User: An arginine sits just after a proline in the binding site on this DUF2249 domain-containing protein from Betaproteobacteria. How does the binder meet it and the surrounding surface?

Target: MTTATIDITVDVRTIAPRDRHPLIFGTFSGLAQDEALLLVNDHDPKPLYYQFQAEHGGKFSWDYLEEGPDVWRVRIGQVTGCCSVCHP

Starting binder: PWEILYEVKDLMKEKLGNEELINRLEEIIKNSRSPIKAMLKMYRELEDYAAEIAAAGGPDGDDKLKAIDEIFLAMDKKFLELDDLIRRNQ

Structure prediction before any mutation:
């Protein structure tokens, strides 16, 4: 029941492949808690998911909003309270 | 699943021809315990190499950066194949 928010859109389809991952991670690092970016890509960004797991495991959310074939949209969000798993 | 990593190494060898880079990729593949982690390290190596080429500003720099871009796109496809193979073995 979580409300999806998109605070910035990062469309990498016109960006050189070598610059895509640094831009996405840079944008993510600039997000506040509970903010999210929308990644727009021309193919499945699954490699990026694994990089997020390696760098930010447990501190990000990953939600596919559109799964191709031509356009892939993924919401990547900062997770509130990086170590909190308890309900109030 | 490891064959995909050697395919990526061979692609970089073909397009870039940098002996030091290829030797590092070989070591990554041989020393990694996980094909996924090996691939992530190979991405890191290519990103570092791209930064070196961009900073150096050599006469062939633009051509090398274009080749690197093509390799990144190929690696994304190979990564999906690798992930699919690993998932099938679970």
């Amino acid at each position: 029941m979580t409300t999806a928010t998109i605070d910035i859109t990062v469309d990498v389809r016109t960006i050189a492949p070598r610059d895509r991952h640094p831009l996405i991670f840079g944008t993510f690092s600039g997000l506040a808690q509970d903010e999210a970016l929308l990644l727009v890509n021309d193919h499945d960004p699954k490699p990026l998911y694994y990089q997020f797991q390696a760098e930010h495991g447990g501190k990000f959310s990953w939600d596919y909003l559109e799964e191709g074939p031509d356009v892939w949209r993924v919401r990547i969000g900062q997770v509130t309270g990086c170590c909190s798993v308890c309900h109030p | 699943p490891w064959e995909i990593l050697y395919e990526v190494k061979d692609l970089m060898k073909e397009k870039l021809g940098n002996e030091e880079l290829i030797n590092r990729l070989e070591e990554i593949i041989k020393n990694s315990r996980s094909p996924i982690k090996a691939m992530l390290k190979m991405y890191r190596e290519l990103e570092d190499y791209a930064a070196e080429i961009a900073a150096a500003g050599g006469p062939d720099g633009d051509d090398k950066l274009k080749a690197i871009d093509e390799i990144f796109l190929a690696m994304d496809k190979k990564f999906l194949e690798l992930d699919d193979l690993i998932r099938r073995n679970q």

Expert: That arginine is the target's R18. The binder's fourth helix runs from it past the target's H43, K46 and P47 to Y50, while the third helix reaches the target's Y50, Q51 and E55. All structures and outcomes here are computed, not measured.

User: How does a candidate with the binder mutations I36N and I68Y fare?

Expert: I36 rests on the target's Y50, and I68 grazes its R18. The modelled interface deteriorates. Neither replacement keeps a steady target contact. Losing a nonpolar partner for the tyrosine ring may matter, but the mutations' effects cannot be separated.

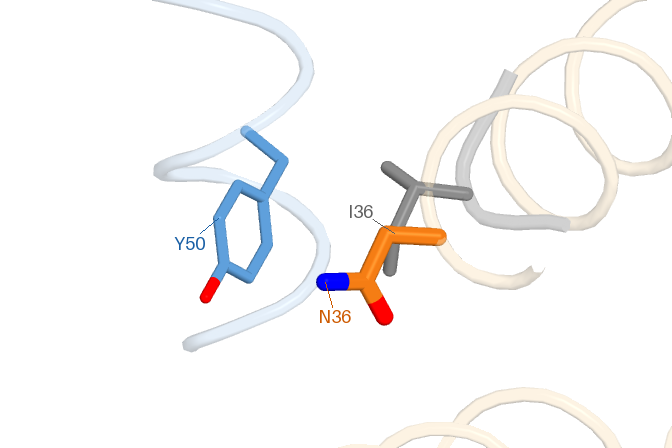
I36N beside the target's Y50, with the old side chain gray, the new one orange and target residues blue. Throughout, dashed lines are the polar contacts of just the one model drawn; the description keeps to bonds found in a majority of the models.

User: What about D69A?

Expert: The binder's D69 lies against the target's P17 and R18, forming a salt bridge with R18 and a hydrogen bond to its backbone. Predicted affinity is far lower. Alanine retains only the P17 contact, suggesting that the carboxylate's hold on the arginine is an anchor.

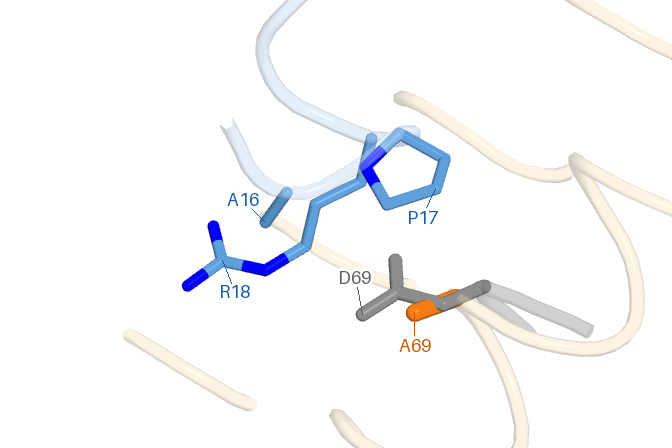
D69A with the target's A16, P17 and R18.

User: And I68V alone?

Expert: The binder's I68 only brushes the target's R18. Shortening it is predicted to be neutral. Valine makes the same glancing contact, so the missing carbon probably contributes little.

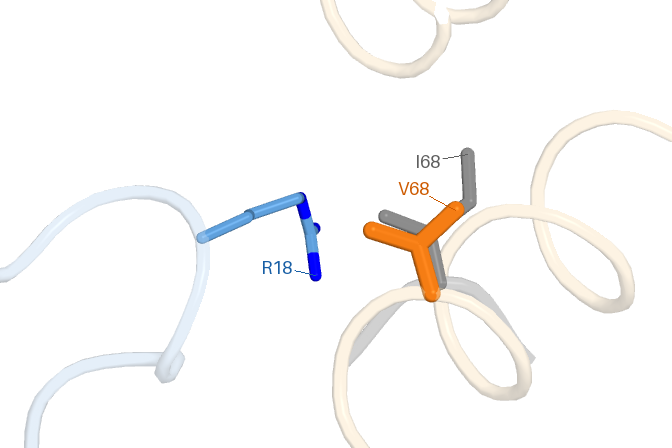
I68V near the target's R18.

User: What does L73M do?

Expert: The binder's L73 sits on the target's P17. Predicted affinity is about the same. Flexible methionine keeps that contact and reaches the target's H43, apparently to little effect.

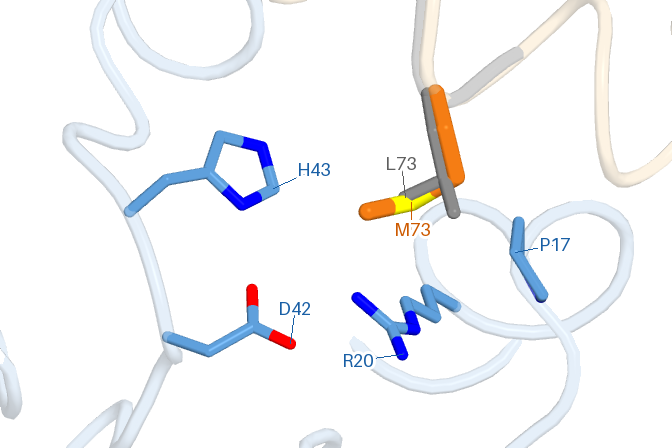
L73M with the target's P17, R20 and H43.

User: Suppose A50M comes with L73E?

Expert: The binder's A50 touches the target's R18, and L73 its P17. The calculation shows no real preference. Both contacts persist, E73 gains a salt bridge with the target's R20, and the binder's L80 picks up the target's P47. The new charge pair may barely repay the cost of shedding water. The starting binder remains the best design so far.

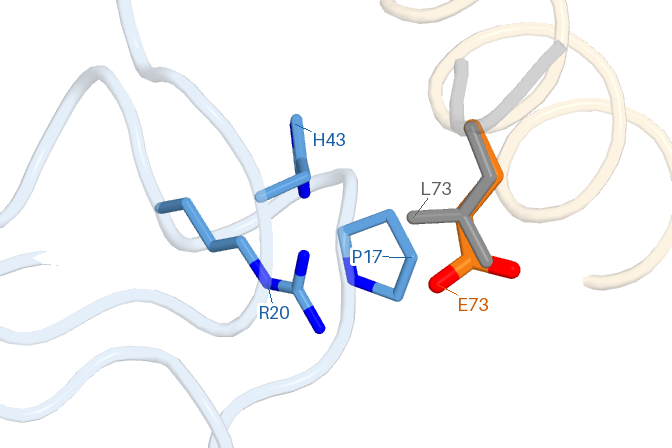
L73E with the target's P17, R20 and H43.

User: How about E3H with L40V?

Expert: The binder's E3, in its first helix, has no steady target contact, while L40 leans on the target's Y50 and Q51. The modelled interface improves, and both mutations are carried forward. H3 stays out of contact and V40 keeps the same partners. Compact valine might fit more comfortably, but the contacts do not explain the gain or show which mutation supplies it.

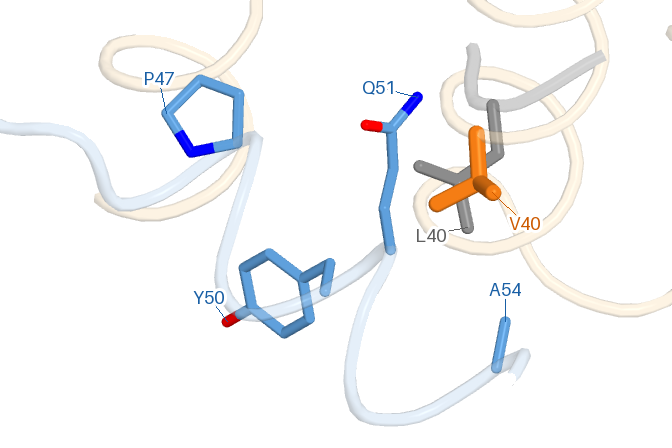
L40V with the target's P47, Y50, Q51 and A54.

User: What happens with Y43K?

Expert: In the best design so far, the binder's Y43 lies against the target's H21. This mutation is favored by the calculation and is kept. K43 rests on the target's Q51 and hydrogen-bonds to it. The binder's E47 now touches the target's H21, while its D76 loses packing against the target's H43. Lysine's long chain and donor tip plausibly suit the glutamine amide.

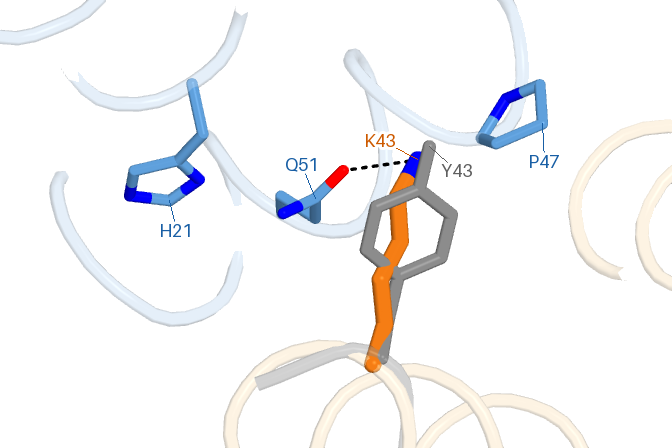
Y43K with the target's H21, P47 and Q51.

User: And K43H together with D69R?

Expert: The binder's K43 bonds to the target's Q51, and D69 holds its P17 and R18. The pair is predicted to be strongly deleterious, and no reliable binding arrangement emerges. Facing the target's arginine with another arginine is a likely cause, consistent with D69A, though histidine may contribute.

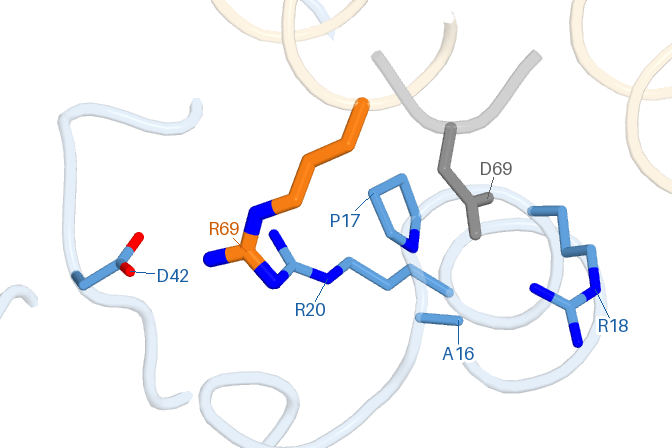
D69R with the target's P17, R18 and R20.

User: Does L65H change anything?

Expert: The binder's L65 lies along the target's R18. The modelled interface is essentially as good as before. Histidine packs there too, so this position seems to accept a polar ring. Leucine stays.

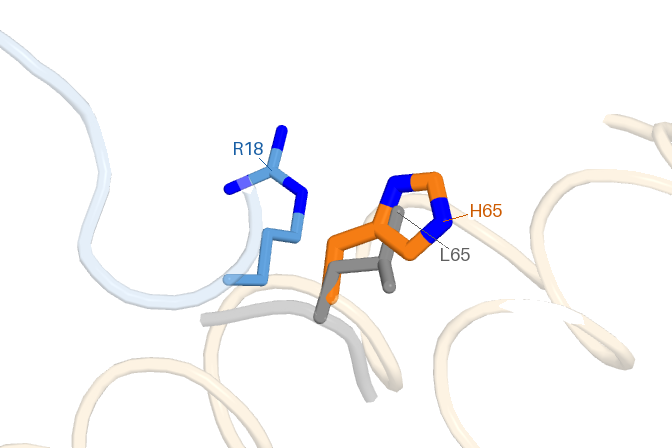
L65H beside the target's R18.

User: What about adding a hydroxyl with F79Y?

Expert: The binder's F79 nestles against the target's P47 and Y50. The modelled interface deteriorates sharply. Tyrosine keeps both partners, and the binder's A50 gains contact with the target's R18. However, the binder's K43 and E47 lose their hydrogen bonds to the target's Q51, and its D83 loses a salt bridge with the target's K46. Accommodating the hydroxyl probably shifts the binder enough to break them.

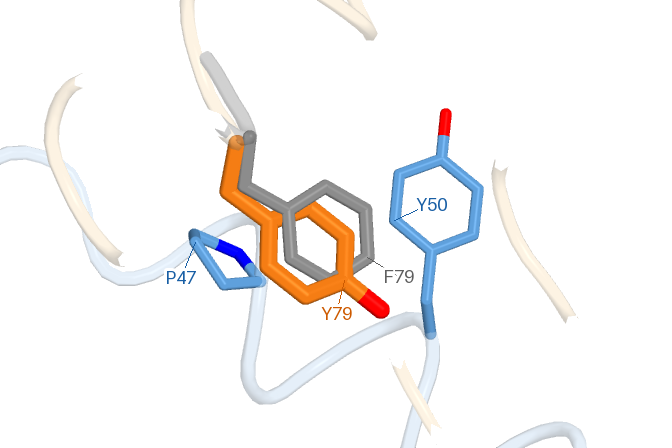
F79Y with the target's P47 and Y50.

User: How do L5H and E47N fare?

Expert: The binder's L5 makes no lasting target contact. Its E47 touches the target's H21 and hydrogen-bonds to both H21 and Q51. Predicted affinity is higher, making this candidate the best design so far. H5 has no steady contact either, and N47 keeps only the packing on H21. The contacts leave the gain unexplained, and neither mutation can be credited alone.

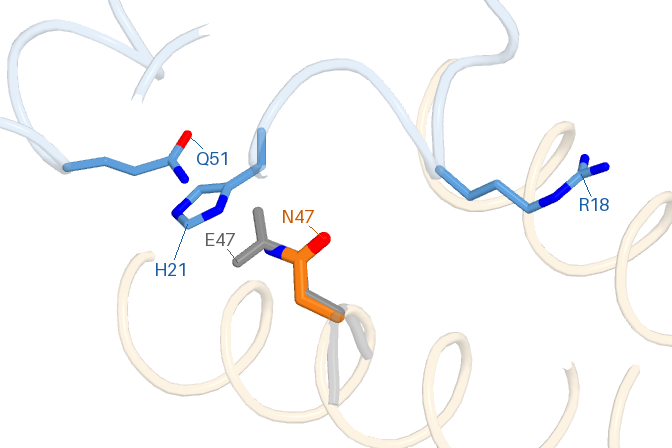
E47N with the target's R18, H21 and Q51.

User: What if K43Q is paired with F72V?

Expert: The binder's K43 packs and bonds with the target's Q51, while F72 covers its P17 and R18. This candidate is expected to hurt binding. Q43 retains the hydrogen bond without the packing, and V72 reaches only P17. The binder's N47 leaves the target's H21, although D76 regains packing on the target's H43. Thinner coverage at either mutated position could be responsible.

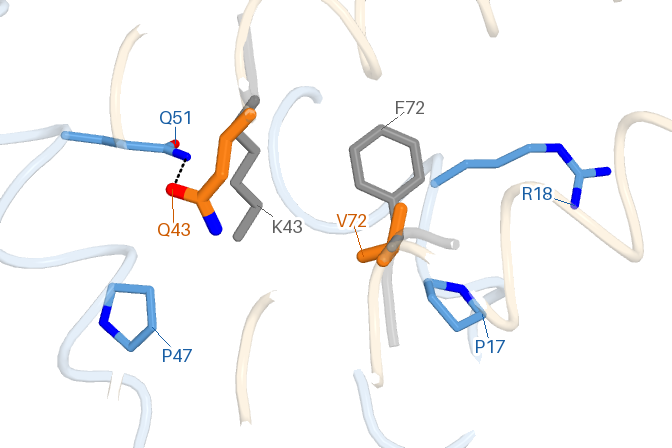
K43Q and F72V with the target's P17, R18, P47 and Q51.

User: And V40I with L80I?

Expert: The binder's V40 meets the target's Y50 and Q51, and L80 now rests on its D44 and P47. The calculation strongly disfavors the pair. I40 keeps its partners, but I80 loses D44. Extra bulk at 40 or branching nearer the backbone at 80 might spoil the fit.

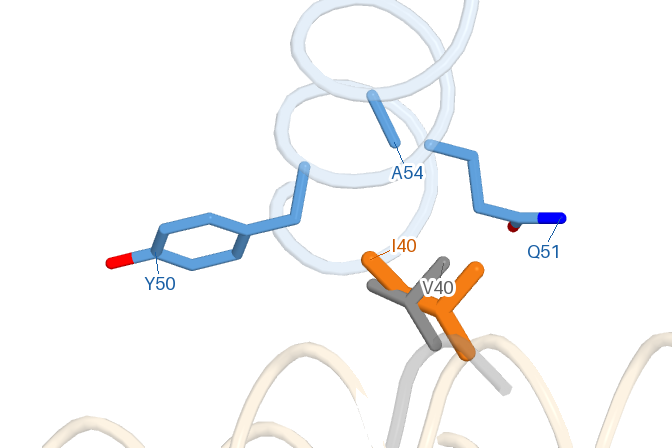
V40I with the target's Y50, Q51 and A54.

User: What does reversing a charge with K43E do?

Expert: The binder's K43 lies on the target's Q51 and hydrogen-bonds to it. Predicted affinity is lower. Glutamate still bonds to Q51 but packs on the target's H21 instead. The binder's N47 loses H21, and its D76 loses the target's P47. As with glutamine, a hydrogen bond alone seems insufficient, so lysine's reach or charge probably matters.

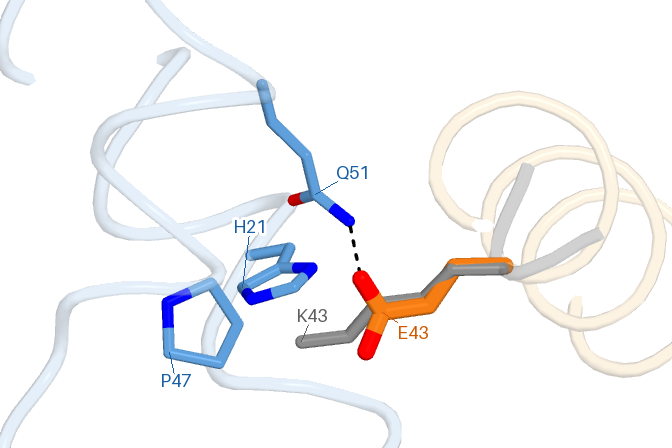
K43E with the target's H21, P47 and Q51.

User: Could the ring move along by one, with F79V and L80F?

Expert: The binder's F79 contacts the target's P47 and Y50, and L80 its D44 and P47. This is expected to hurt binding badly. All those contacts remain, and F80 adds the target's K46. Valine may underfill the space, or the relocated ring may crowd its neighbours; the contacts do not settle it.

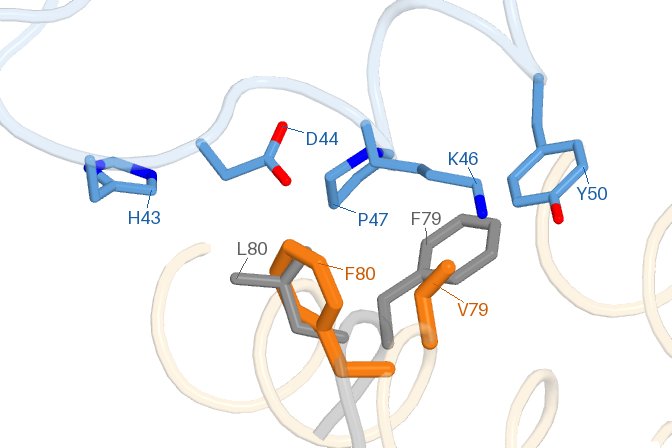
F79V and L80F with the target's D44, K46, P47 and Y50.

User: What about D76H with F79L?

Expert: The binder's D76 hydrogen-bonds to the target's H43 and touches its P47, while F79 sits on that proline and the target's Y50. Predicted affinity is much lower, and the binder cannot be placed with confidence. Losing the carboxylate, the phenyl ring or both could undermine the middle of the interface.

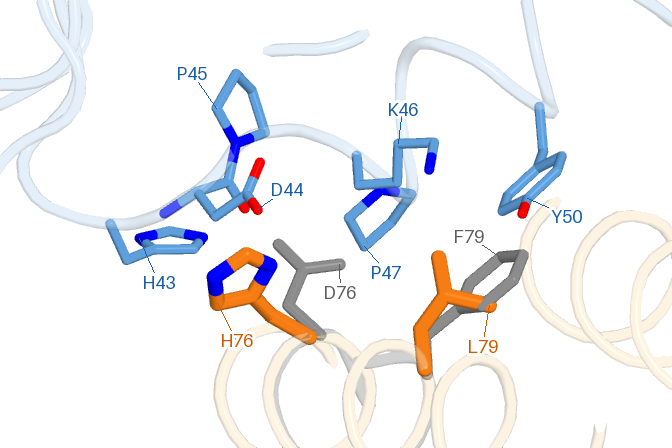
D76H and F79L, overlaid on the earlier design's pose, with the target's H43, P47 and Y50.

User: And I36L with D83K?

Expert: The binder's I36 and D83 both touch the target's Y50. D83 also hydrogen-bonds to it and forms a salt bridge with the target's K46. The combination is predicted to be highly deleterious, leaving no dependable model of the complex. Repulsion is a plausible cause, since the new lysine joins the binder's R87 near the target's K46, but I36L is not tested alone.

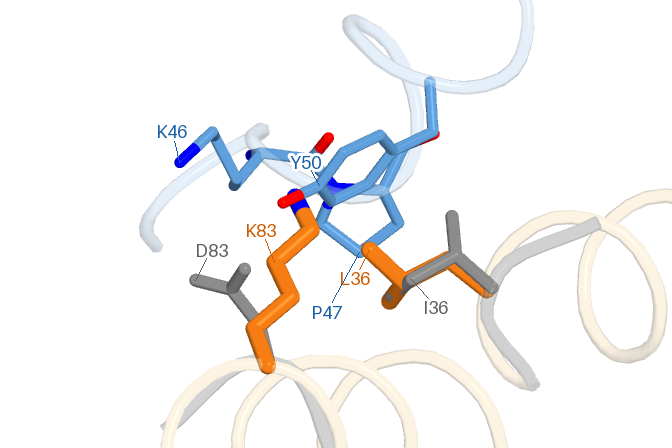
D83K and I36L, overlaid on the earlier design's pose, with the target's K46, P47 and Y50.

User: Which design comes out best overall?

Expert: It is the one carrying E3H, L5H, L40V, Y43K and E47N. Its predicted affinity is far higher than the starting binder's, and its interface is modelled with confidence.

Final binder: PWHIHYEVKDLMKEKLGNEELINRLEEIIKNSRSPIKAMVKMKRELNDYAAEIAAAGGPDGDDKLKAIDEIFLAMDKKFLELDDLIRRNQ

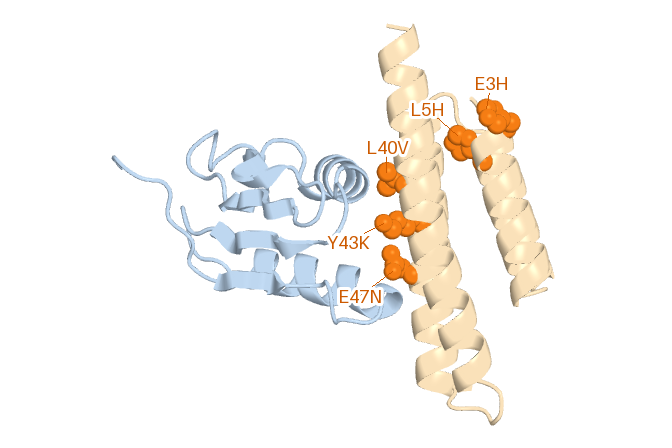
The final complex, with the target pale blue, the binder pale orange and the side chains that differ from the start as orange spheres.

User: What does this target want from a binder?

Expert: The predictions favor aspartate at binder position 69 for the target's R18, phenylalanine at 79 against the target's P47 and Y50, and lysine at 43 for the target's Q51. Single mutations support each choice.

Paired mutations give weaker grounds for keeping the binder's D76 and D83 as acidic partners for the target's H43 and K46. The same goes for nonpolar packing by the binder's I36 and V40 on the target's Y50, F72 on its P17 and R18, and L80 on its D44 and P47. The binder's R44 pairs with the target's E55 but is never varied. Binder positions 65, 68 and 73 tolerate some change.

The calculations argue against positive charge at binder positions 69 and 83, glutamate at 43, and a hydroxyl or, less certainly, a smaller side chain at 79. Extra contacts alone do not raise predicted affinity: what appears to count is a close fit that preserves the surrounding hydrogen bonds and salt bridges.